Reading mutations in a minibinder against RecX

The target is the regulatory protein RecX from Bacteroidota, possibly a single domain of it.

Target sequence: MAFKREPIHDLKQAGLVARKYCDYQERCHSEVLKRLRDMGLGQAACDSLLGELIIEGYLSESRFALAYASGKCRIKHWGPYKITHALRQKHVDEGCITEALKPLMDEAFPEALQALMTRRLARIPSSESSSERKNNVWKYANTYGYAGDDIARTWALLKGG

Starting minibinder: MTEAEERRERMRRVLLEMARESGSPEAIEVAERAVEALDQLDEDADGEDEFYDRAFDAVVAAL

A model of the two together, with the target as the first chain:
């Protein structure tokens, strides 16, 4: 006896999965589209279902970008460049990225950078020179996506305090 | 309850509800095993997110 997958049945199941996927956590458009494609939906069905989810409020690029940026900064101490790069890889538009970073600039990023550099500095052997320690901490902070000017400013605060 | 514990509870609920709503006995069994594995997971924000996505995918594959 033949197994049959009707378009309506598959679309209803895809809708269930997609809504649950969004219910758990804020999602960007590209993540949801990938899930829909992985379930075997054609391009038109993916676009249509994504549109439904957006209209129903299951996902929002702005909410996603805000949650992502805040979480990466506060928990992982990622800097603006690393967060921006990751959001671009997820195809989040530049406007959403800019607005997501904005509330973190005055306090959260400076605090995260200071914590990051302090943690790294505490791990460097005392046998390293002052110049070697500075270079070590600088490279570490730069890997986390902080600009040289911010790193320099934070370094001055750590030495002057 | 910590943020990680709240996420774990939420994912537990999502996996079981999705499987139950599908009516698939296989999906329900996979969801129950995934929930058990999540309960044994040590906290790690990056590794935890990846594990949750894999658990979700496993249930979806069984639908």

All structures and binding effects described here come from computation, not from experiment.

What happens when the starting binder takes Q40G in helix 2 and D53E in helix 3? Result: the mutant is predicted to bind far better and becomes the parent, the design that new mutations build on. Binder position 40 has no steady target contact before or after. Asp53 forms salt bridges with the target's Arg27 and Arg35, whereas the longer Glu53 pairs only with Arg27, and the binder's Asp49 gains a hydrogen bond to target Tyr24. These small changes do not explain so large a gain, and neither mutation can be credited alone.

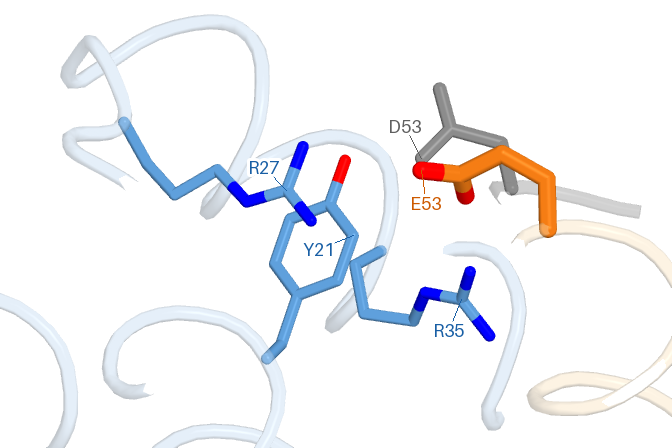
D53E beside target Tyr21, Arg27 and Arg35, with the old side chain gray, the new one orange and target residues blue. Dashes in these pictures mark polar contacts in a single prediction; only those that persist from model to model count as bonds in the text.

How does the parent respond to R7E and R10Y, both in helix 1? Result: predicted binding is far weaker, and the parent stays. The binder's Arg7 only grazes target Tyr24, but Arg10 lies against that residue and hydrogen-bonds to its backbone. The mutant cannot be placed reliably on the target, so its contacts are unknown. Losing arginine's long reach and hydrogen-bonding tip at position 10 is a plausible cause.

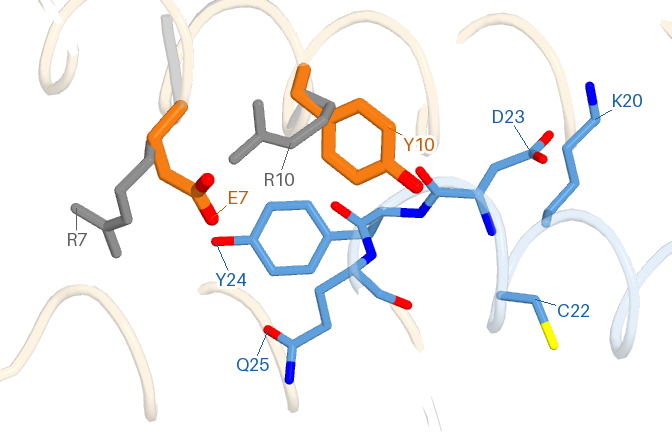
R7E and R10Y, overlaid on the parent's pose, near target Lys20, Cys22, Asp23, Tyr24 and Gln25.

What about E17Q and E21I, further along helix 1? Result: this mutant ranks far worse and is set aside. In the parent, both binder glutamates form salt bridges with target Lys20, and Glu21 also touches target Leu16. The mutant has no dependable modelled position. Both replacements are neutral, which suggests that Lys20 needs negative charge nearby.

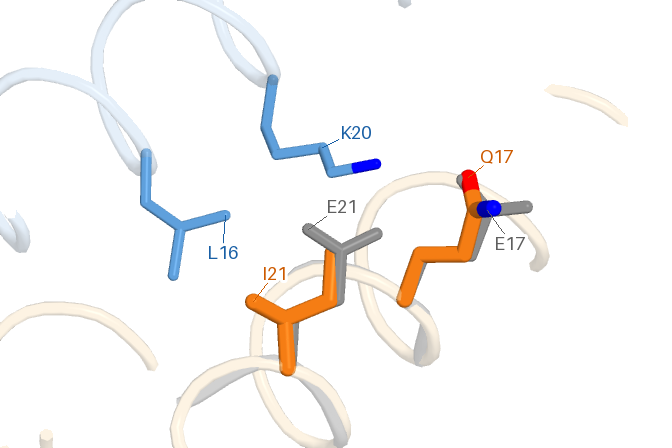
E17Q and E21I, overlaid on the parent's pose, near target Leu16 and Lys20.

Suppose helix 1 takes M18W and E21F instead? Result: the mutant scores far below the parent and is dropped. The binder's flexible Met18 nestles against target Leu16, Val17 and Lys20, while Glu21 pairs with that lysine. With the aromatic replacements, no trustworthy pose emerges. The rigid rings may crowd this patch, or the missing charge may be responsible.

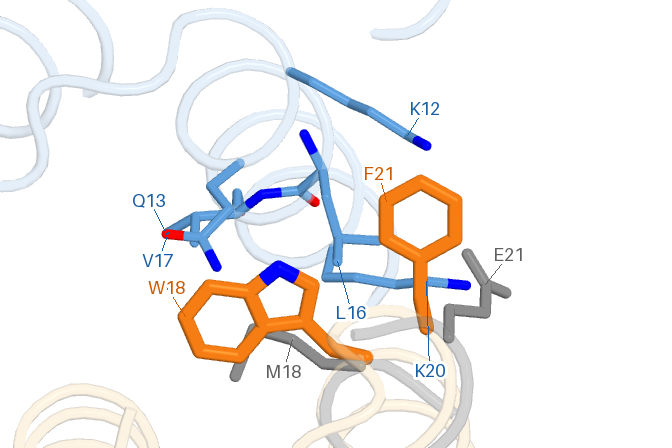
M18W and E21F, overlaid on the parent's pose, near target Lys12, Gln13, Leu16, Val17 and Lys20.

What does D49M do in helix 3? Result: predicted binding is about the same, so the parent is retained. The binder's Asp49 hydrogen-bonds to target Tyr24, and Met49 makes a nonpolar contact with it instead. Elsewhere, binder Arg10 loses its bond to the Tyr24 backbone, and binder Glu53 its salt bridge with target Arg27. The new packing may offset those losses.

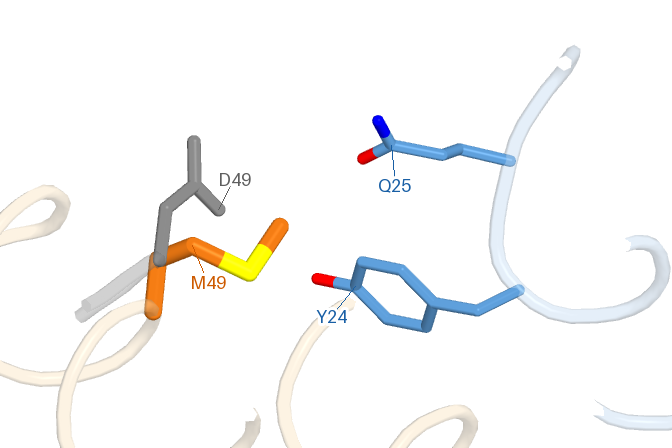
D49M beside target Tyr24 and Gln25.

How does R10N in helix 1 fare together with L63D at the binder's C-terminus? Result: the mutant is predicted to bind far worse and is not kept. Binder Leu63 merely brushes target Ile8, Gln13 and Val17, whereas Arg10 has both packing and a hydrogen bond with target Tyr24. Where the mutant sits is uncertain. A short asparagine may not span the same distance, which again points to Arg10, though the new terminal aspartate could contribute.

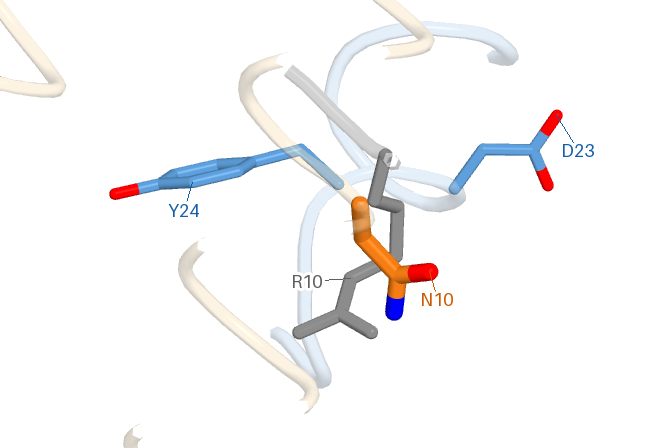
R10N near target Asp23 and Tyr24.

What follows from M11A in helix 1? Result: predicted binding is stronger, and this mutant becomes the parent. Binder Ala11 touches target Tyr24 as Met11 does, but the pose shifts. The binder's Glu3 now hydrogen-bonds to target Ser70 and pairs with Arg74, and its Arg7 hydrogen-bonds to target Gln25. In exchange, binder Arg10 gives up its bond to the Tyr24 backbone, Met18 leaves target Val17, and Glu21 leaves target Leu16. The smaller side chain probably lets helix 1 settle differently around the tyrosine, bringing its first turns into play.

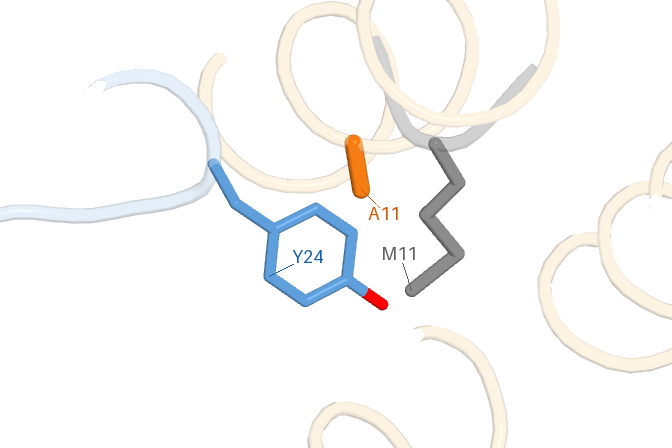
M11A beside target Tyr24.

What is the effect of E21K in helix 1 with A45Y in the loop before helix 3? Result: the mutant ranks far worse, leaving the parent in place. Binder Lys21 touches target Leu16, but puts a positive charge near target Lys20, where Glu21 makes a salt bridge. Binder Ala45 hydrogen-bonds through its backbone to target Lys76, while Tyr45 has no lasting contact. The pose moves, and binder Glu3 loses target Ser70 and Arg74. Charge repulsion and a disturbed loop are both likely contributors.

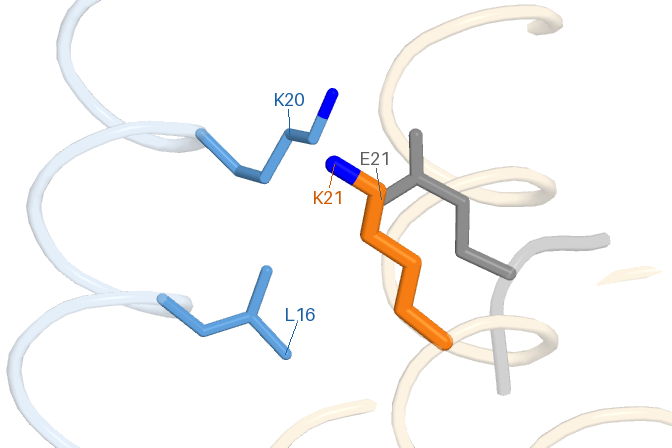
E21K beside target Leu16 and Lys20.

How much does the added hydroxyl of F56Y, in helix 3, matter? Result: predicted binding is far weaker, so Phe56 stays. This binder ring sits among target Val17, Lys20, Tyr21, Tyr24 and Arg35. Tyr56 hydrogen-bonds to the Val17 backbone but no longer touches Lys20 or Tyr24. The binder shifts, and its Glu3 parts from target Ser70 and Arg74. The pocket seems to fit phenylalanine so closely that a new hydrogen bond cannot repay the displacement.

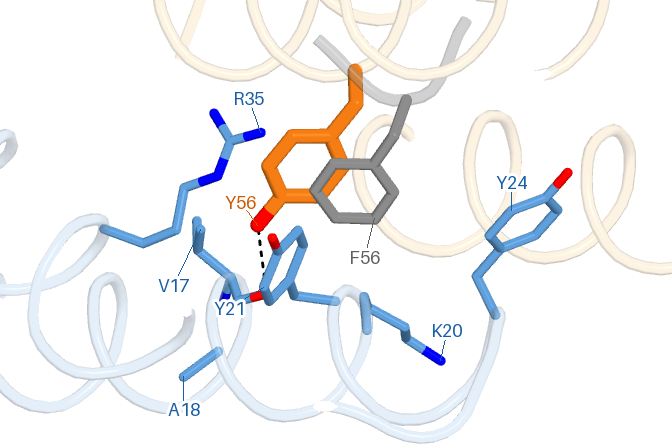
F56Y among target Val17, Ala18, Lys20, Tyr21, Tyr24 and Arg35.

Where does Y52E, one turn earlier in helix 3, leave the design? Result: it scores below the parent and is discarded. Binder Glu52 keeps the backbone hydrogen bond to target Tyr24 and adds a bond to Gln25, but lacks Tyr52's packing against Tyr24. Binder Arg10 also slips off Tyr24, while Arg7 loses target Gln25 and Glu3 loses target Arg74. Covering the target's tyrosine appears to be worth more than another polar contact.

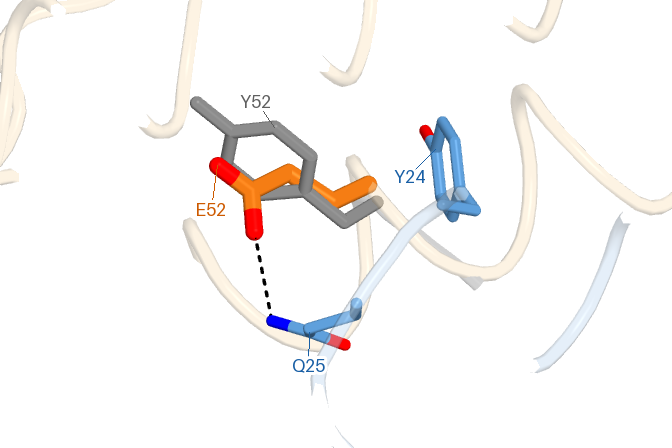
Y52E beside target Tyr24 and Gln25.

What if E17R in helix 1 accompanies E43D in the loop? Result: the mutant is predicted to bind far worse, and the parent stands. Binder Glu17's salt bridge with target Lys20 gives way to a close approach of like charges. Binder Glu43 only skims target Ile75 and Lys76, and Asp43 has no steady contact. The charge reversal is the likelier cause, consistent with the other mutants that remove an acid beside Lys20.

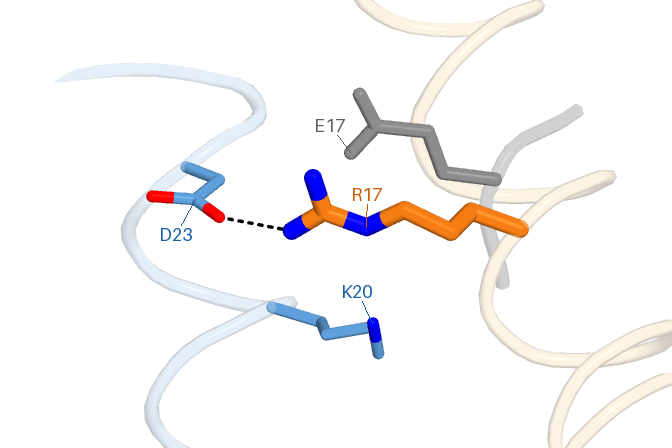
E17R near target Lys20 and Asp23.

What comes of E3V at the start of helix 1 and D44M in the loop? Result: the mutant ranks better and takes over as parent. Binder Val3 trades the glutamate's polar bonds with target Ser70 and Arg74 for packing against Arg74 and Ile75. Binder Met44 keeps the aspartate's backbone hydrogen bond to target Lys76 and also reaches Arg119. Nonpolar groups may suit the isoleucine and the hydrocarbon stretches of these arginines, but the gain belongs to the pair of mutations.

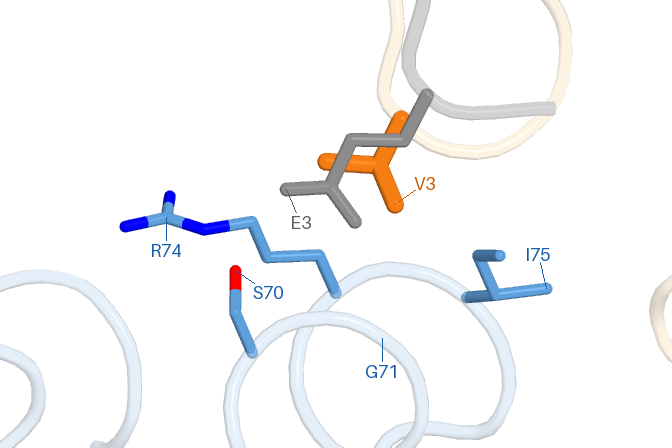
E3V near target Ser70, Gly71, Arg74 and Ile75.

How do Y52R and E53D, neighbors in helix 3, compare with this parent? Result: predicted binding is essentially unchanged, and neither is adopted. Binder Arg52 preserves the tyrosine's packing and backbone bond with target Tyr24 and adds a hydrogen bond to Gln25, which binder Arg7 loses. Binder Asp53 still pairs with target Arg27 but comes close to the like-charged Glu31. Arginine seems able to cover Tyr24 where glutamate cannot, although opposing effects of the mutations could be cancelling.

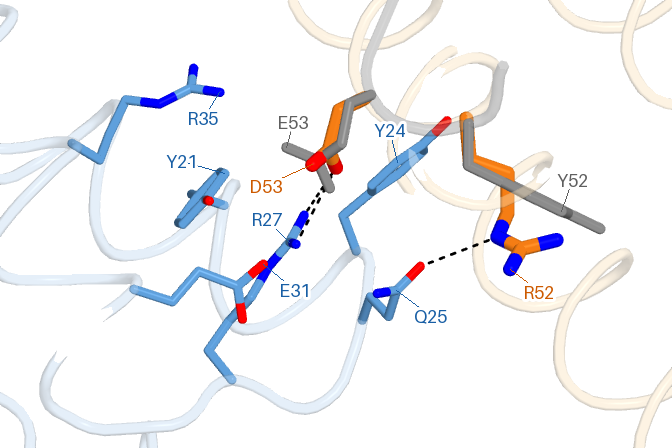
Y52R and E53D near target Tyr21, Tyr24, Gln25, Arg27, Glu31 and Arg35.

What does M44A change in the loop? Result: the mutant ranks about level with the parent, which keeps Met44. Binder Ala44 no longer reaches target Arg119, but its backbone still hydrogen-bonds to target Lys76. The methionine's packing therefore seems dispensable, and the earlier gain may owe more to Val3 or to removing Asp44.

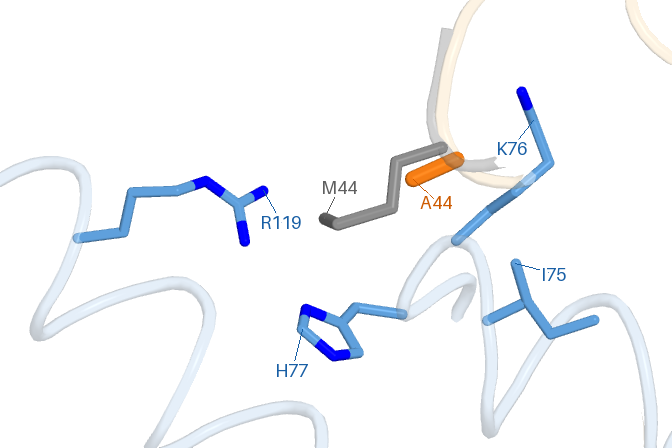
M44A near target Ile75, Lys76, His77 and Arg119.

And V14I in helix 1 with A61I in helix 3? Result: predicted binding barely moves, so the parent remains. Binder Ile14 touches target Lys20, Asp23 and Tyr24 just as Val14 does, and binder position 61 stays clear of the target. Binder Arg7 ends up near the like-charged target Lys72. The extra bulk appears to be tolerated without finding any new partner.

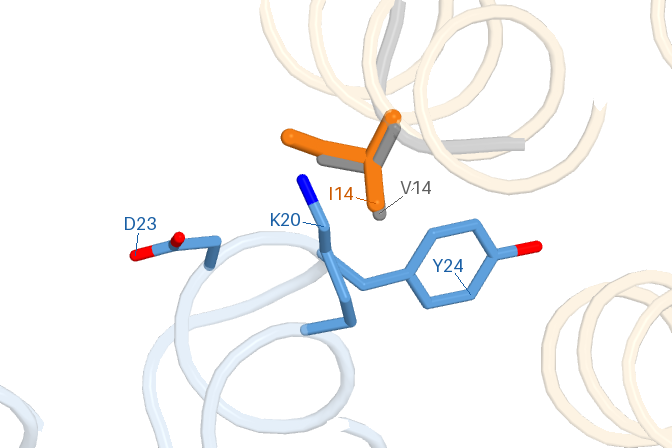
V14I beside target Lys20, Asp23 and Tyr24.

What do E48W and F56I do in helix 3? Result: the mutant scores far below the parent and is not carried forward. Binder Glu48 forms salt bridges with target Lys72 and Lys76, and Phe56 fills the pocket beside target Tyr21. No reliable pose is found for the mutant. Tryptophan cannot supply the charge, and branched isoleucine probably cannot replace a flat ring, so either loss could be responsible.

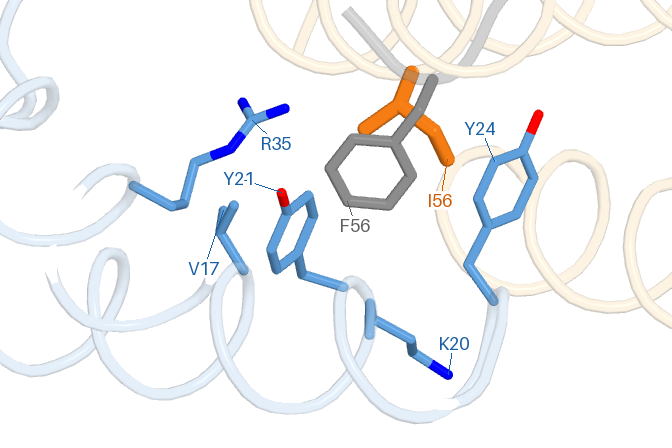
F56I, overlaid on the parent's pose, among target Val17, Lys20, Tyr21, Tyr24 and Arg35.

The best design overall carries E3V, M11A, Q40G, D44M and D53E. It is predicted to bind far better than the starting design, with a confidently modelled interface.

Final minibinder: MTVAEERRERARRVLLEMARESGSPEAIEVAERAVEALDGLDEMADGEDEFYERAFDAVVAAL

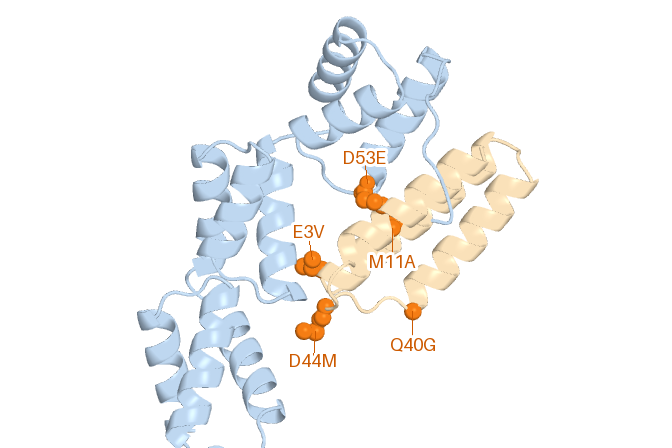
The final complex, with the target pale blue, the binder pale orange and side chains that differ from the start as orange spheres.

The predictions favor a binder that surrounds the target's Tyr24, with arginine at binder position 10, a small alanine at 11, valine or isoleucine at 14, and a side chain at 52 that can lie against it, such as tyrosine or perhaps arginine. They favor phenylalanine at 56, in the pocket among target Val17, Lys20, Tyr21, Tyr24 and Arg35.

Around this core, the favored binder meets positive charge with acids: Glu17 and Glu21 for target Lys20, Asp46 and Glu48 for Lys76, Glu48 and Asp49 for Lys72, Glu53 for Arg27, and Asp57 for Arg35, though not all are tested individually. At the edge, binder Val3 rests against target Arg74 and Ile75, and the loop backbone at 44 and 45 holds target Lys76, with either methionine or alanine serving at 44.

The predictions argue against tyrosine at binder position 56 and glutamate at 52. Less firmly, since the evidence comes from paired mutations, they discourage neutral or positive residues at 17 and 21, replacing Arg10, isoleucine at 56, and bulky aromatics at 18, 45 or 48.